# Shaping a minibinder against a cupin domain

A tryptophan stood out in one loop of the target, a cupin type-2 domain-containing protein. Flanked by a glutamine and a tyrosine, it gave the site an aromatic patch, and the rest of the site combined hydrophobic strand residues with many charged side chains.

Target sequence: MDKANIFGNLAKDLTREQFEPIVSTDGVLVERITSKAHVTPAGQWYDQERSEWVMVMQGAAKLEFETGEMLLLKQGDYVNIDSHVKHRVAWTCEQAETIWLAVHY

Starting minibinder, 81 residues: GKVLRFRVTDKERYRNFEEVTKAMRDILSALNVYASFIRVEFDPEDGELYVTVWLFSSATDADVERFKAWAYFEGFEYVPQ

Every structure, contact and outcome described here was predicted by computation, and none was measured.

In the starting model, the binder's first helix lay against the loop around target W45. Its second strand reached from target R50 across L29 and F19 to R16, and the loop after its third strand met target D26. Each new design was made by mutating the best design so far and was compared with it.

## The second strand and the loop beside target D26

The first design, S36I/F37L, was favored by the calculation. Both positions lay on the second strand. Binder L37 rested against target L29, Q48 and H104, as the phenylalanine had, so an aromatic ring seemed unnecessary there. Binder I36 stayed against target D26 but lost the serine's backbone hydrogen bond to target R50, while binder R25 gained a salt bridge to target D47. Neither mutation could be credited alone, and both were carried forward.

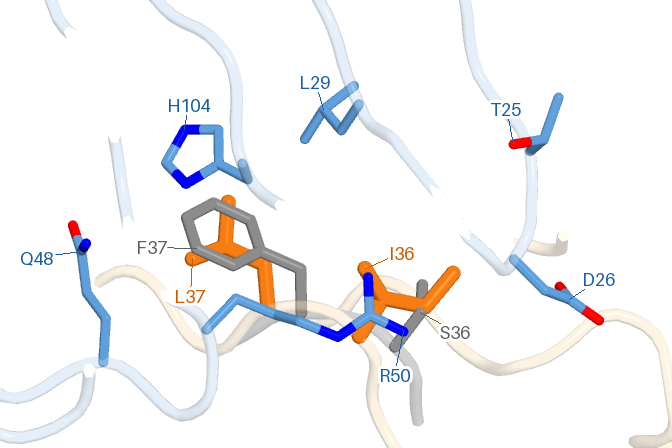
S36I and F37L near target D26, L29, Q48, R50 and H104, with old side chains in gray, new ones in orange and target residues in blue. These views use one predicted model apiece and draw its polar contacts as dashes; a bond that most other predictions lack is treated as absent in the text.

V40P/F56L was favored as well, and it became the best design so far. On the second strand, binder V40 had only grazed target Y46, whereas proline settled against it. Proline rings often pack well on aromatic side chains, which may have helped. In the loop, binder L56 kept the contact with target D26, and in the helix binder E18 now lay against target W45 and K86.

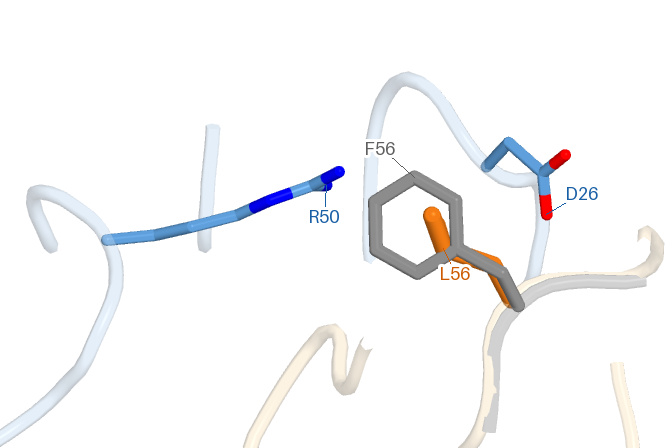
F56L beside target D26 and R50.

## Around target Q44, F19 and T15

N16Y/Y72R made no appreciable difference to the calculation and was set aside. In the loop before the first helix, binder N16 had brushed target Q44, and tyrosine made only glancing contact with target G43 and Q44. Binder position 72, on the second helix, had no lasting contact with either side chain in place.

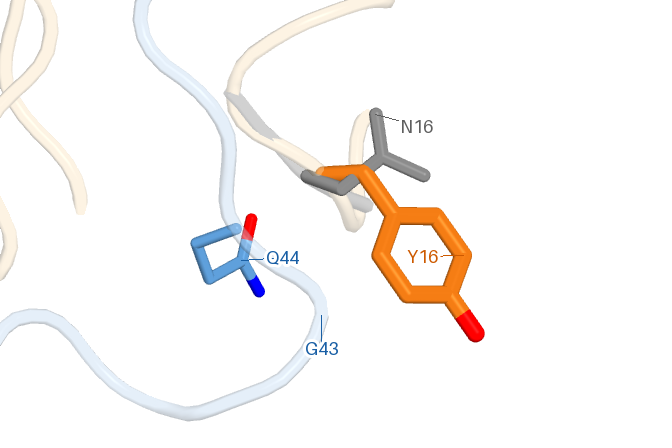
N16Y next to target G43 and Q44.

R39S/L56F was strongly disfavored. Binder R39, on the second strand, had lain against target F19 and formed a salt bridge with target E31, while binder L56 had touched target D26. The new design could not be placed reliably on the target, so its contacts were unknown. Serine has neither the reach nor the charge of arginine, a plausible cause, although the return of phenylalanine at 56 may have contributed.

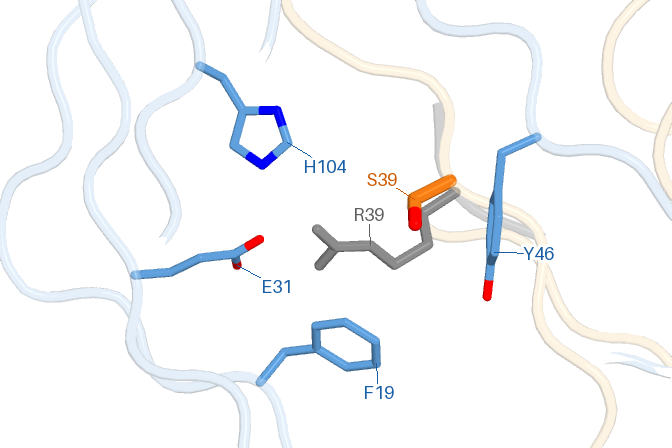
R39S with target F19, E31, Y46 and H104.

For F42L/E45A, the calculation showed no clear preference, and the best design so far stood. Binder position 42, on the second strand, only skimmed target P41 as either phenylalanine or leucine. In the following loop, alanine gave up the contact of binder E45 with target T15, which suggested that this contact counted for little.

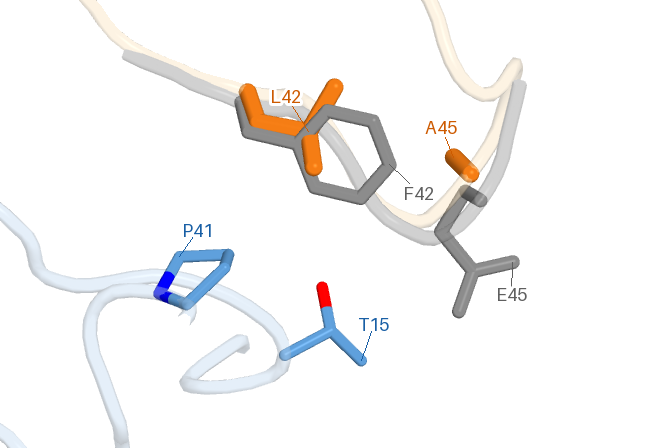
F42L and E45A near target P41 and T15.

## The surface from target L29 to the W45 loop

With I38G/W54Y, the design was heavily disfavored. Binder I38, on the second strand, had rested on target E49, and binder W54, on the third, on target L29. No trustworthy arrangement of the new complex emerged. Glycine removes a side chain and tends to destabilize a strand, so it was the likelier cause on chemical grounds, but this design did not separate the mutations.

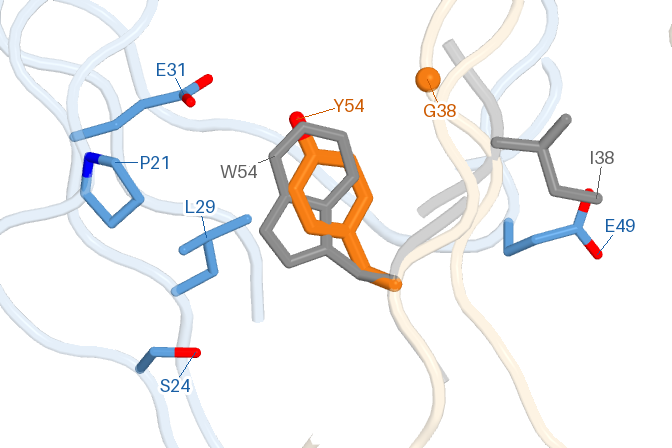
I38G and W54Y, laid onto the earlier design's pose, with target P21, S24, L29, E31 and E49.

F17T/T21I/I36V/S57P was also strongly disfavored by the calculation. Binder F17, on the first helix, had nestled among target T40, Q44, W45 and Y46. Threonine made hydrogen bonds to target Q44 and the backbone of W45, but its packing shrank to target Q44 alone. Binder P57 touched target T25 and D26 without the serine's hydrogen bonds to D26, as expected for a residue with no backbone NH or hydroxyl. Binder I21 reached target D47, and binder V36 met target L29 and R50. These new contacts apparently did not make up for the losses.

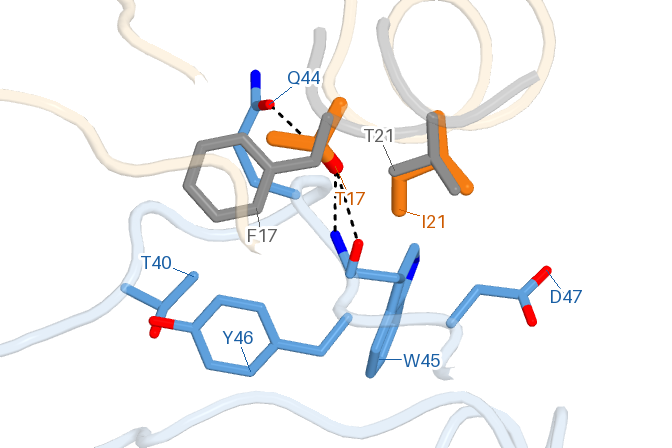
F17T and T21I against target T40, Q44, W45, Y46 and D47.

T21S/I36S was disfavored by a wide margin. On the first helix, binder S21 lost the threonine's faint contact with target D47. Binder S36 still touched target R50, and binder L37 gained contact with target L29. The clearest loss was indirect: binder R25 no longer made its salt bridge to target D47 or its hydrogen bond to that residue's backbone. The smaller side chains may have changed how the helix sat.

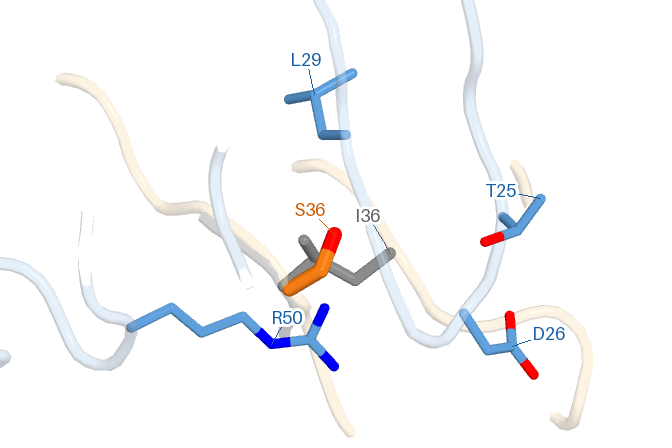
I36S among target T25, D26, L29 and R50.

I36F/W54R came out about level with the best design so far and was not kept. Where binder I36 had met target R50, phenylalanine also spread over target D26, G27, V28, L29 and H104. Binder R54 stayed on target L29 and added a hydrogen bond to target S24. Binder R25 gained a hydrogen bond to target H84, while binder L37 lost target H104. A broader set of contacts did not by itself improve predicted binding.

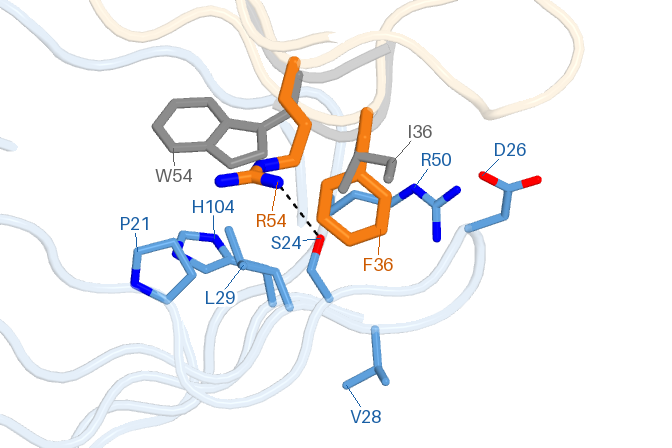
I36F and W54R with target S24, D26, V28, L29, R50 and H104.

## The first helix and the target's charged loops

E18Y/E41F was disfavored by the calculation. Binder E18 had lain against target W45 and K86 and formed a salt bridge with the lysine, despite the like charge of target E66 nearby. Tyrosine held no stable contact there. On the second strand, binder E41 had been at the fringe of target E17 and F19, and phenylalanine instead leaned on target R16. The lost salt bridge was a reasonable explanation, though both mutations removed a negative charge.

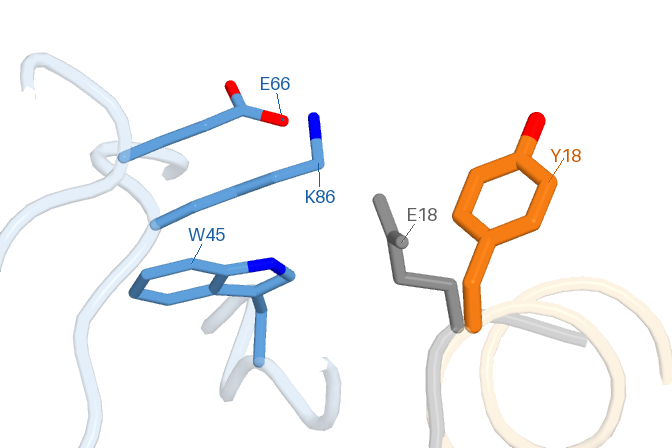
E18Y near target W45, E66 and K86.

I38F/L56F was likewise disfavored. Binder F38 touched target E49 and binder F56 touched target D26, just as the aliphatic residues had. Binder F42 and P44 even gained contacts with target Q44 and T15, respectively. The contacts did not explain this result.

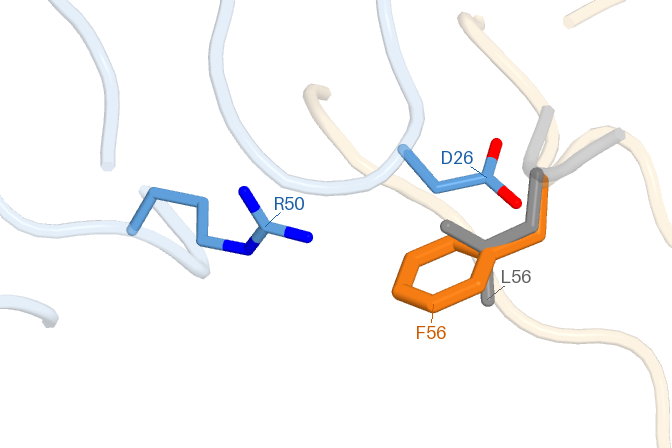
L56F beside target D26 and R50.

The next design, E18W/A35Q, was strongly disfavored. Like tyrosine, tryptophan at binder position 18 lost the glutamate's contacts with target W45 and K86. In the loop before the second strand, binder Q35 exchanged the alanine's light touch on target E49 for a hydrogen bond to target R50, but binder I36 lost its packing on that arginine. Both aromatic replacements at 18 were consistent with target K86 preferring an acidic partner.

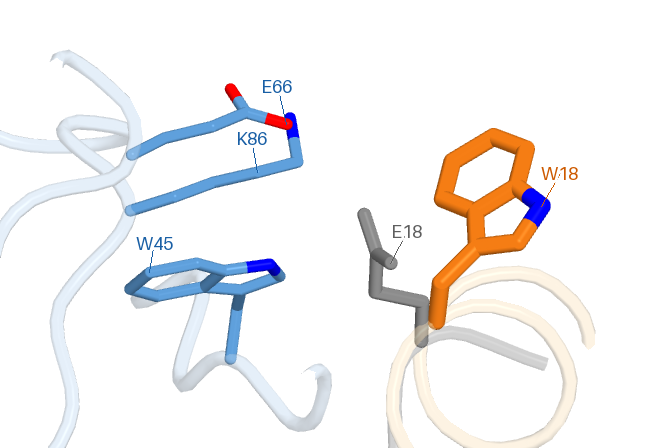
E18W near target W45, E66 and K86.

F17H/L56K, too, was heavily disfavored by the calculation. Binder H17 kept the backbone hydrogen bond and packing with target Q44 but lost target T40, W45 and Y46, much as threonine had. A smaller, more polar ring seemed a poor substitute for phenylalanine. Binder K56 remained against target D26, but it brought a positive charge close to target R50, so repulsion may have added to the cost.

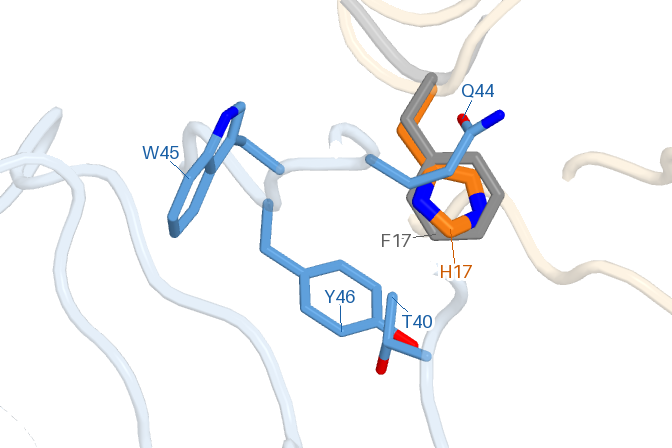
F17H against target T40, Q44, W45 and Y46.

## The loop before the first helix, and the sheet

R13K/N16Y/E45A/W54Y was favored by the calculation, and all four mutations were carried forward. Little changed at the mutated positions. Binder residue 13, in a loop, still had no lasting contact, binder Y16 brushed target G43 and Q44, binder A45 let go of target T15, and binder Y54 took the tryptophan's place on target L29.

The gains appeared elsewhere. Binder R15 made a backbone hydrogen bond to target Q44, binder I36 reached target V28, and binder E41 formed a salt bridge with target R16. This suggested a small adjustment across the interface that could not be assigned to one mutation. The tolerance of tyrosine at 54 also pointed to glycine as the problem in I38G/W54Y.

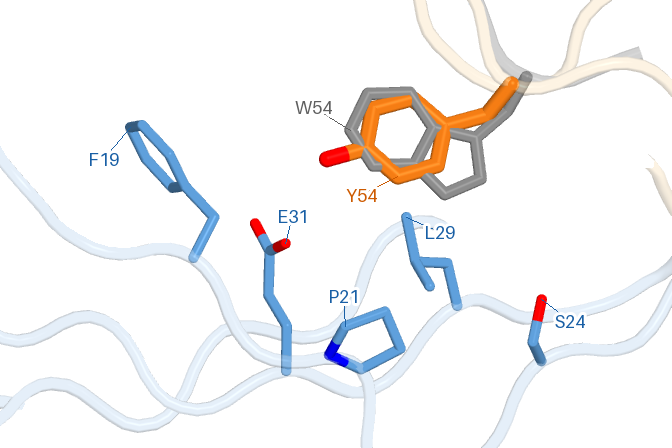
W54Y with target F19, P21, S24, L29 and E31.

K13E/Y16N/P40V/Y54R was strongly disfavored against this new best design so far. Binder residue 13 remained out of steady contact, and binder N16 only grazed target Q44. Binder V40 loosened the proline's contact with target Y46, while binder R54 stayed on target L29 and hydrogen-bonded to target S24. Binder R15 lost its bond to target Q44, and binder E18 lost its packing on target K86. Arginine at 54 had been tolerated alongside I36F, so the cost may have come from several changes together.

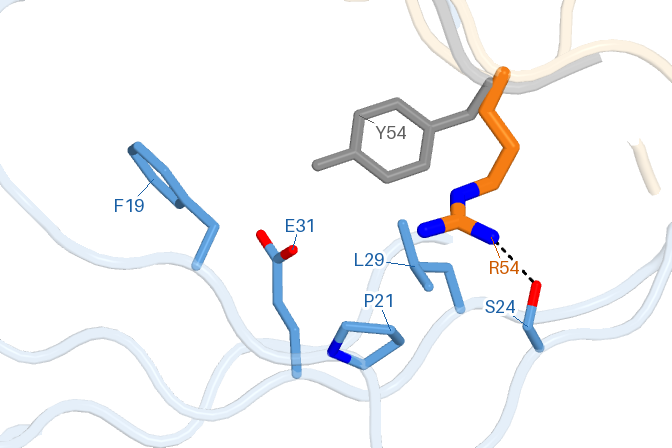
Y54R with target F19, P21, S24, L29 and E31.

P40V/E41Q was disfavored by the calculation. Valine again fell short of the proline's packing on target Y46. Binder Q41 touched target R16 and hydrogen-bonded to the backbone of target E17, but a neutral amide could not keep the salt bridge to the arginine. Binder I36 also lost target V28 and L29, and binder F42 lost target Q44, which suggested that the disturbance ran along the strand.

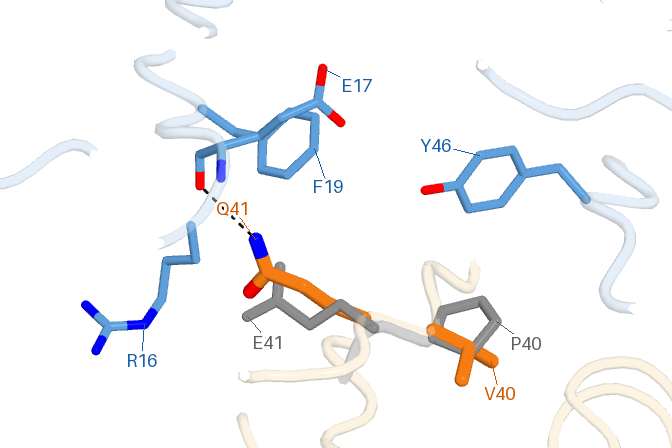
P40V and E41Q with target R16, E17, F19 and Y46.

## The interface as a whole

The best design overall carried R13K/N16Y/S36I/F37L/V40P/E45A/W54Y/F56L. The calculation strongly favored it over the start and modelled its interface with confidence.

Final sequence: GKVLRFRVTDKEKYRYFEEVTKAMRDILSALNVYAILIRPEFDPADGELYVTVYLLSSATDADVERFKAWAYFEGFEYVPQ

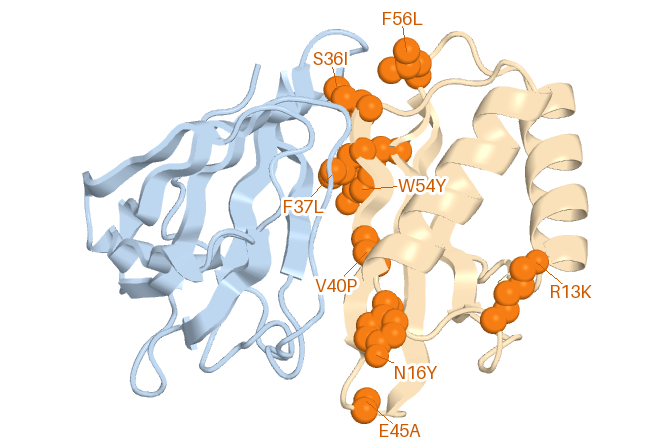
The whole final complex, with the target in pale blue, the binder in pale orange and the side chains that differ from the start as orange spheres.

Because mutations always came in groups, the preferences at single positions remained inferences. On the binder's first helix, the predictions favored phenylalanine at 17 against the target's W45 loop and glutamate at 18 beside target K86. Binder R25, never mutated, paired with target D47 and E49.

Along the binder's second strand, they favored a sizeable hydrophobic residue at 36, leucine at 37, isoleucine at 38 and proline at 40 against target Y46. Complementary charges accompanied this packing, with binder R39 facing target E31 and binder E41 and D43 facing target R16. Binder Y54 covered target L29, while binder L56 and a hydrogen-bonding S57 met target D26.

The predictions went against binders with a smaller polar residue at 17, an aromatic at 18, serine at 36 or 39, glycine or phenylalanine at 38, valine at 40, an uncharged residue at 41, phenylalanine or lysine at 56, or proline at 57. Overall, they favored keeping close packing and matched charges over trading them for new hydrogen bonds.